# Side-chain substitutions in a minibinder against Helicobacter OMP1099

The target, OMP1099 from Helicobacter (possibly a single domain of it): MNWVDELKIALLENNLEKAGVLVENCPFLENAQADLETLQIARELITQTIARLQEAQQQLGLQMRQLKAARRFMEISQ

The starting minibinder, 79 residues long: NPPSPNETIEEMERRLARLAATSPVFRAVYAPLAAQGRSGADEPSPYIQEKARLAERINRKIRAAKRLLGLPNDDEEAQ

The two are predicted to dock like this:
């Protein structure tokens, strides 16, 4: 199974850990022979991975802000 | 499931601990910012920034390939 197929599957499964590792190991960065179509597919998949990572960061940031506020409220109120 | 004002601190901490235990993405993406006392989810983490740099390397290869094939580049760069 090639890198493109593995990354598509990881994204379909919402497996951002696997998607991130695959992006780190993209084989086309060192390959002078990669054709334009393959590079464009890689760009699209990496861009999609970044967007999902940013969404995940935003959701986690919201949860951490809520926890920080809740802890501050408990310290003041009790 | 969205957070609520009635969620106890213990429930929220268990959810975040589960994310930290099961998600290297959570640890890589957010934990360094949270450790500094920041809640700046508006700025990409170093982990995400690394992925963006890899994307830019791919973009450079795409522009070079288009130049070799005689195709136009989207941004009309001098390449």
């Amino acid at each position: 199974m090639n890198w493109v197929d593995e990354l598509k599957i990881a994204l379909l499964e919402n497996n951002l850990e696997k998607a991130g590792v695959l992006v780190e190991n993209c084989p086309f960065l060192e390959n002078a022979q990669a054709d334009l179509e393959t590079l464009q597919i890689a760009r699209e998949l990496i861009t999609q991975t970044i967007a999902r990572l940013q969404e995940a960061q935003q959701q986690l940031g919201l949860q951490m802000r809520q926890l920080k506020a809740a802890r501050r409220f408990m310290e003041i109120s009790q | 499931n969205p957070p609520s004002p009635n969620e106890t601190i213990e429930e929220m901490e268990r959810r975040l601990a589960r994310l930290a235990a099961t998600s290297p993405v959570f640890r890589a993406v957010y934990a360094p910012l949270a450790a500094q006392g920041r809640s700046g989810a508006d700025e990409p983490s170093p982990y995400i920034q690394e992925k963006a740099r890899l994307a830019e390397r791919i973009n450079r290869k795409i522009r070079a390939a288009k130049r070799l094939l005689g195709l136009p580049n989207d941004d009309e760069e001098a390449q």

The site was mostly helical. Binder helices 1 to 3 and the loop after them lay along the target from Gln57 to Arg71, with helix 2 also reaching target Glu17. Binder helix 4 ran from target Leu53 past Val23 and Leu29 to Leu36. All structures and effects on binding described here were computed, and none was measured.

## Round 1: Pro24 to Leu and Tyr47 to Phe

In the starting design, binder Pro24 in helix 2 rested against target Glu17, and Tyr47 in helix 4 against target Leu53. The double substitution scored far below the start.

The variant could not be placed reliably on the target. Losing a proline that helps start a helix, or losing the tyrosine hydroxyl, may have mattered, but the effects were not separated.

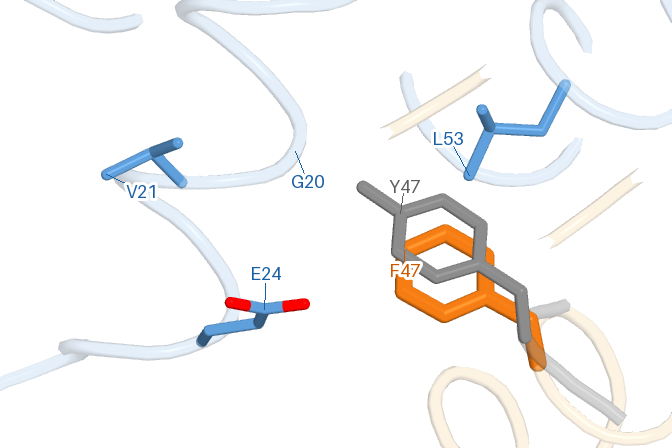
Binder Tyr47 to Phe, with the old side chain gray, the new one orange, and target Gly20, Val21, Glu24 and Leu53 blue. These views use one predicted model apiece and draw its polar contacts as dashes; the description keeps to bonds found in a majority of the models.

## Round 2: Phe26 to Gln and Arg57 to Phe

Binder Phe26 in helix 2 touched target Leu60, while Arg57 in helix 4 lay on target Leu29 and formed a salt bridge with Glu30. Predicted affinity fell sharply.

No trustworthy complex emerged. One substitution made a hydrophobic contact polar and the other removed a charge pair, so either could have been responsible.

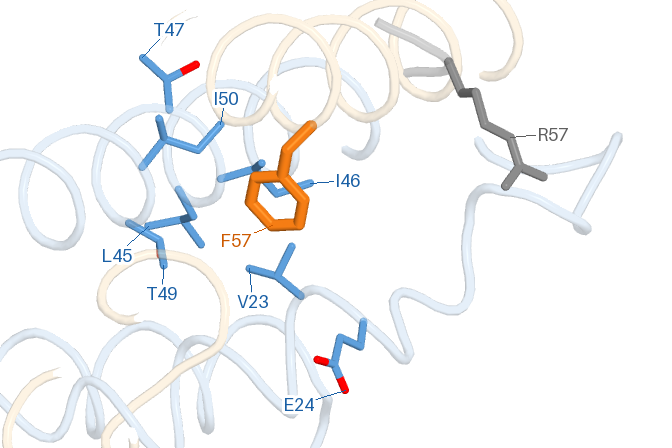
Binder Arg57 to Phe, overlaid on the earlier pose, with target residues including Val23, Glu24, Ile46 and Ile50.

## Round 3: Asn59 to Gln

Binder Asn59 in helix 4 only grazed target Arg43. Lengthening it by one methylene was strongly disfavored by the calculation.

The binder's position became uncertain. So faint a starting contact does not explain so large a loss.

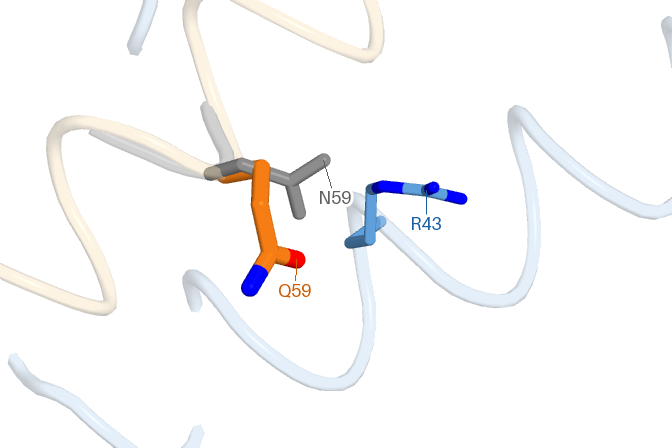
Binder Asn59 to Gln beside target Arg43.

## Round 4: Val25 to Ser and Leu68 to Ile

Binder Val25 in helix 2 sat against target Leu16 and Glu17, whereas Leu68 in helix 4 had no consistent partner on the target. Together the substitutions were expected to hurt binding badly.

The model found no convincing arrangement. Serine may have given up useful nonpolar packing, though the β-branched isoleucine could also have disturbed helix 4.

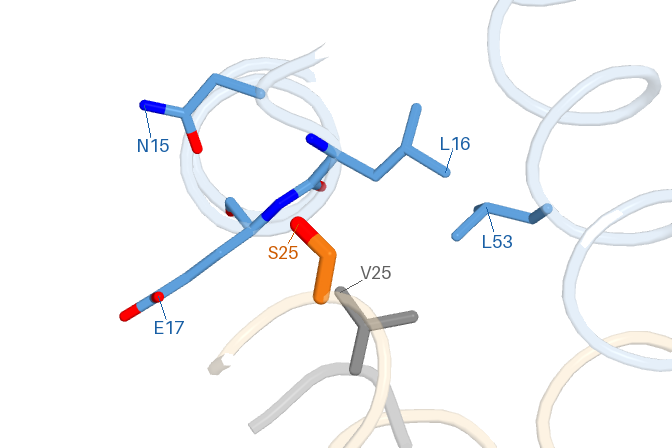
Binder Val25 to Ser, overlaid on the earlier pose, with target Asn15, Leu16, Glu17 and Leu53.

## Round 5: Ile9 to Pro and Val25 to Ser

The same serine was paired with a substitution in helix 1, where binder Ile9 met target Ala70 and Arg71. This variant ranked far below the start.

Its docking was unresolved. Proline lacks the amide hydrogen that helical hydrogen bonding needs and may have distorted helix 1, but the serine remained a suspect too.

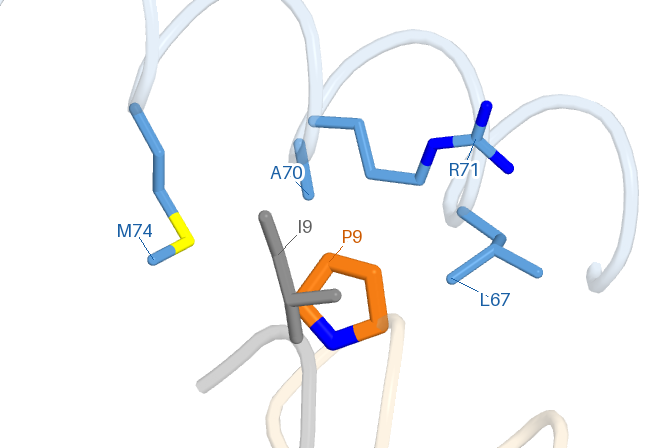
Binder Ile9 to Pro near target Leu67, Ala70, Arg71 and Met74.

## Round 6: Glu13 to Arg

Binder Glu13 in helix 1 touched target Leu67 and made a salt bridge with Arg71. Reversing its charge left predicted affinity about the same, and the start remained the running best.

Arg13 made no lasting contact with the target. The salt bridge probably contributed little, as is common when water competes for the charges.

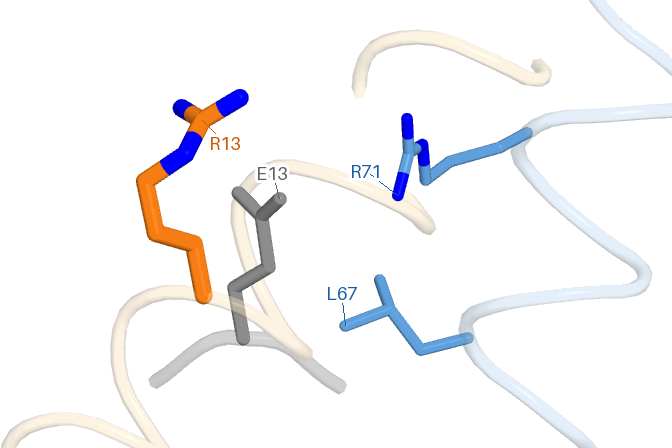
Binder Glu13 to Arg with target Leu67 and Arg71.

## Round 7: Ser39 to Glu

Binder Ser39 in helix 3 lay against target Arg65. With glutamate there, predicted affinity rose, and the variant became the running best.

Glu39 kept that contact, and elsewhere binder Arg15 gained a hydrogen bond to target Gln63. A negative charge plausibly suited the basic patch formed by target Arg65 and Lys68.

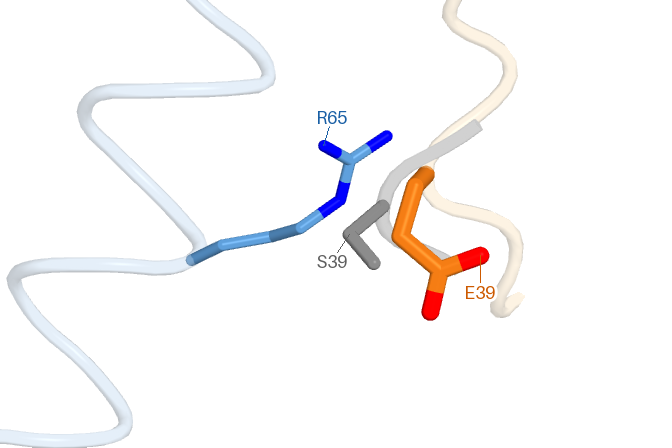
Binder Ser39 to Glu beside target Arg65.

## Round 8: Gly40 to Gln

Binder Gly40, next along helix 3, just brushed target Arg65. The glutamine variant scored about level with the running best and was set aside.

Gln40 found no stable partner, although binder Ile58 picked up target Phe28. The added side chain apparently offered the interface little.

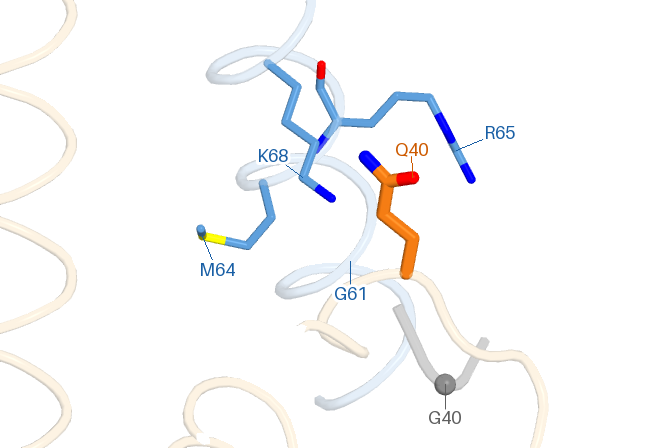
Binder Gly40 to Gln, with the old binder overlaid on the new pose, near target Gly61, Met64, Arg65 and Lys68.

## Round 9: Val29 to Leu

Binder Val29 in helix 2 contacted target Gln57. The calculation favored leucine, which was carried forward alongside Glu39.

The leucine reached target Ala56 as well as Gln57. Binder Leu33 settled onto target Leu60 and Met64, and binder Val25 gained a backbone hydrogen bond to target Glu17. Leucine is longer than valine and better suited to a helix, so it may have improved the seating of helix 2 as a whole.

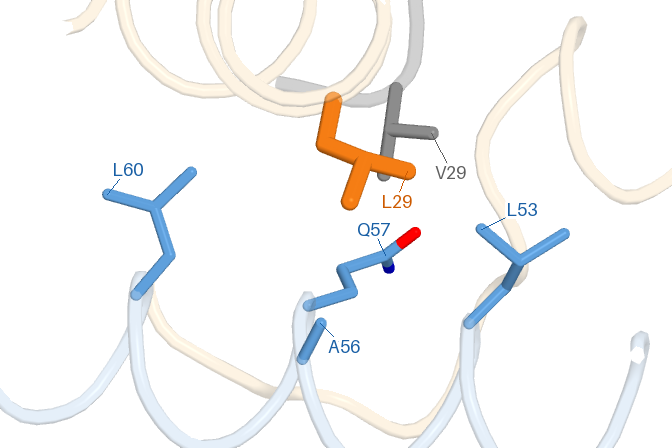
Binder Val29 to Leu among target Leu53, Ala56, Gln57 and Leu60.

## Round 10: Val25 to Ser and Ala55 to Gly

Binder Val25 now met target Glu17 through both packing and a backbone hydrogen bond, while Ala55 in helix 4 skimmed target Ile46 and Ile50. Predicted affinity dropped steeply.

There was no dependable structure to inspect. Glycine may have loosened helix 4. Every variant carrying Ser25 had fared badly, which casts suspicion on it, but it was never tested alone.

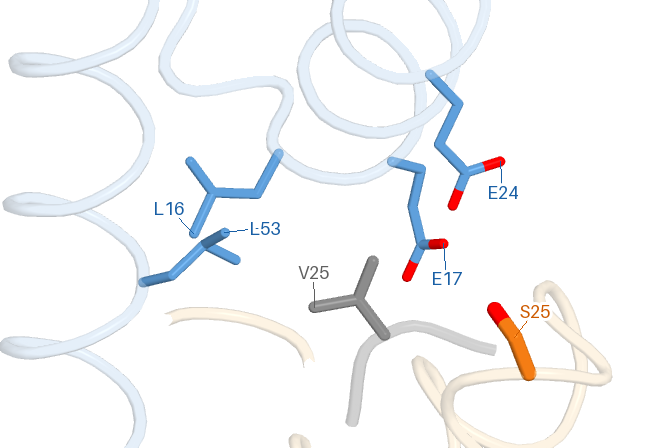
Binder Val25 to Ser, overlaid on the earlier pose, with target Leu16, Glu17, Glu24 and Leu53.

## Round 11: Leu16 to Ile and Arg38 to Pro

In the running best, binder Leu16 in helix 1 lightly touched target Leu60, Gln63 and Leu67, and Arg38 in helix 3 had no persistent contact. The pair was expected to help, and both were kept.

Ile16 packed against target Leu60, and Pro38 against target Met64, Arg65 and Lys68. Binder Leu33 also gained target Gly61. In exchange, binder Leu29 left target Gln57, binder Ile58 left target Leu39, and binder Glu39 lost a salt bridge it had by then formed with target Lys68.

Proline is often tolerated near the start of a helix, and here it removed a positive charge beside a basic patch. That could explain the gain, but so could the isoleucine's closer fit.

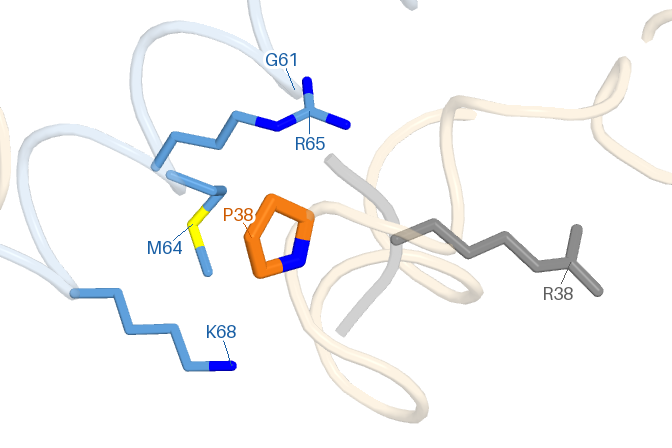
Binder Arg38 to Pro, with the old binder overlaid on the new pose, near target Gly61, Met64, Arg65 and Lys68.

## Round 12: Glu13 to Pro

Binder Glu13 still lay on target Leu67 and paired with Arg71. Proline made no clear difference to predicted affinity and was not retained.

Pro13 scarcely reached target Arg71, and binder Leu33 lost target Gly61, but binder Pro5 came to rest on target Ala70, Phe73 and Met74. That packing may have offset the losses. Taken with the arginine variant, the result suggests that the salt bridge was dispensable.

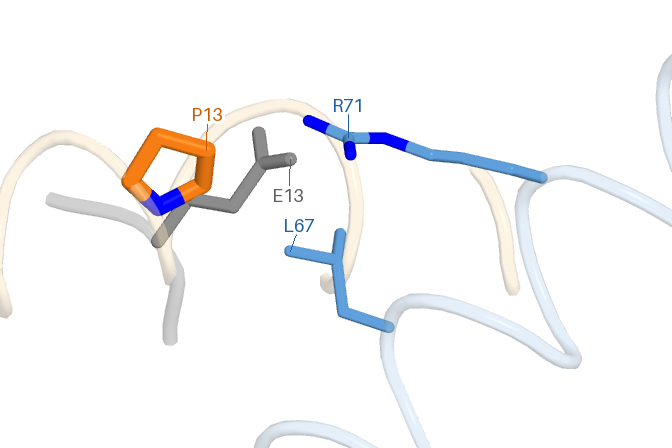
Binder Glu13 to Pro with target Leu67 and Arg71.

## Round 13: Gly40 to Gln and Glu43 to Asn

At this stage, binder Gly40 in helix 3 and Glu43 in the following loop each made a backbone hydrogen bond to target Gln57. The variant scored above the running best and replaced it.

Asn43 preserved its bond, while binder Gln40 only skirted target Gln57 and binder Ala41 took up a backbone bond to it. Target Gly61 now met binder Pro38 instead of Leu33, and binder Lys61 lost a hydrogen bond to the backbone of target Glu30.

The segment may have fitted better around target Gln57. Glutamine alone had been neutral in round 8, but in a different background, so the gain cannot be assigned to Asn43.

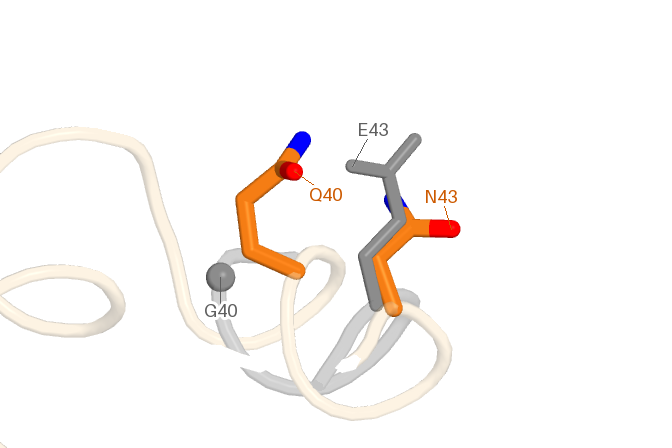
Binder Glu43 to Asn and Gly40 to Gln, with no target residue near enough to be drawn.

## Round 14: Ile62 to Tyr

Binder Ile62 in helix 4 nestled among target Leu36, Leu39, Gln40 and Arg43. The calculation was largely indifferent to tyrosine, so isoleucine stayed.

Tyr62 touched the same residues. Binder Ile58 added target Cys26, Ala42 and Ile46, while binder Pro38 lost target Lys68. The patch seemed to accept a ring without rewarding the extra bulk.

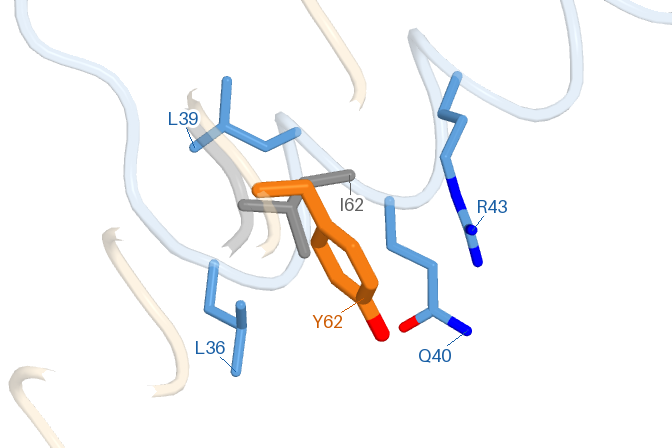
Binder Ile62 to Tyr among target Leu36, Leu39, Gln40 and Arg43.

## Round 15: Ala41 to Lys and Ala55 to Glu

Binder Ala41 in helix 3 pressed against target Gln57 and made backbone hydrogen bonds to it and Gln58. Binder Ala55 had only glancing contact with target Ile46 and Ile50. Predicted affinity fell, and neither substitution was kept.

Glu55 packed against target Arg43, Ile46, Thr47 and Ile50, with a hydrogen bond to Thr47. Lys41, however, disengaged, and binder Pro38 lost target Gly61. Binder Asn43 and Ser45 each lost a hydrogen bond to target Gln57, which now met binder Leu29 and Leu33. Disrupting that network, or placing a carboxylate beside isoleucines, may have cost more than the new contacts returned.

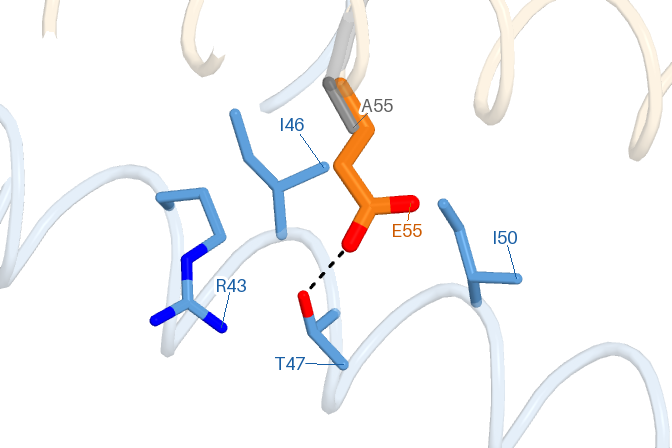
Binder Ala55 to Glu with target Arg43, Ile46, Thr47 and Ile50.

## Round 16: Ser45 to Tyr

Binder Ser45, in the loop before helix 4, hydrogen-bonded to target Gln57 through both backbone and side chain. Tyrosine scored far below the running best.

The complex could not be modelled with confidence. A bulky ring probably could not reproduce the short reach of the serine hydroxyl and may have crowded the loop.

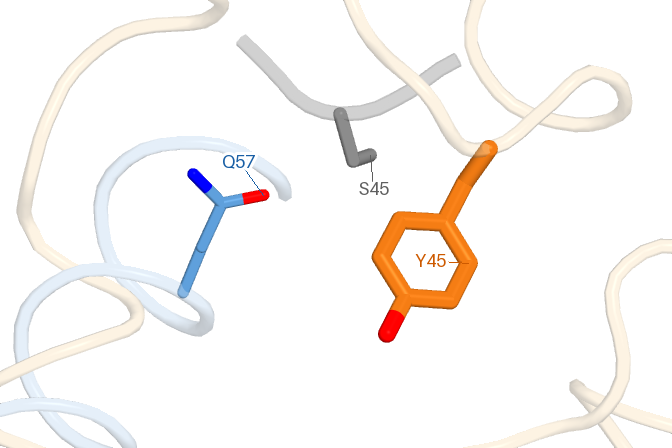
Binder Ser45 to Tyr, overlaid on the earlier pose, with target Gln57.

## The resulting design

The best design overall came from round 13: NPPSPNETIEEMERRIARLAATSPVFRALYAPLAAQGPEQADNPSPYIQEKARLAERINRKIRAAKRLLGLPNDDEEAQ

It carried Leu16 to Ile, Val29 to Leu, Arg38 to Pro, Ser39 to Glu, Gly40 to Gln and Glu43 to Asn. It scored far above the start, and its interface was predicted with confidence.

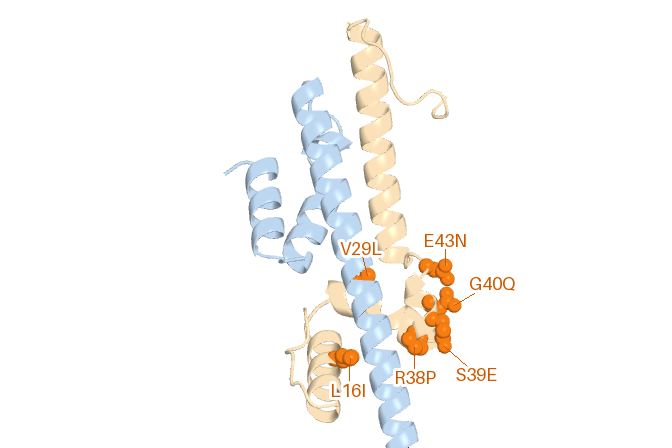
The whole final complex, with the target pale blue, the binder pale orange, and side chains that differ from the start as orange spheres.

## What this target wants from a binder

The predictions favored nonpolar cover for target Leu60 and Met64, supplied by binder Ile16, Phe26, Tyr30, Leu33 and Pro38. Along helix 4, binder Tyr47, Ile48, Leu54, Ile58, Ile62 and Leu69 covered the target surface from Leu53 to Leu36, and binder Lys51 paired with target Glu24. Many of these positions were never varied, so their roles rest on modelled contacts alone.

Target Gln57 was the polar center, held by binder Ala41, Asn43 and Ser45, and the better-scoring designs kept 41 and 45 small. The calculation also preferred leucine to valine at binder position 29 and glutamate to serine at 39. Neither kept a steady target contact in the final model, so their benefit may be indirect. Binder positions 13 and 62 tolerated the replacements tried, without gain.

The predictions argued most directly against glutamine at binder position 59 and tyrosine at 45. On the weaker evidence of paired substitutions, they also discouraged polar residues at 25 or 26, proline at 9, charges at 41 or 55, and the replacement of Pro24, Tyr47 or Arg57.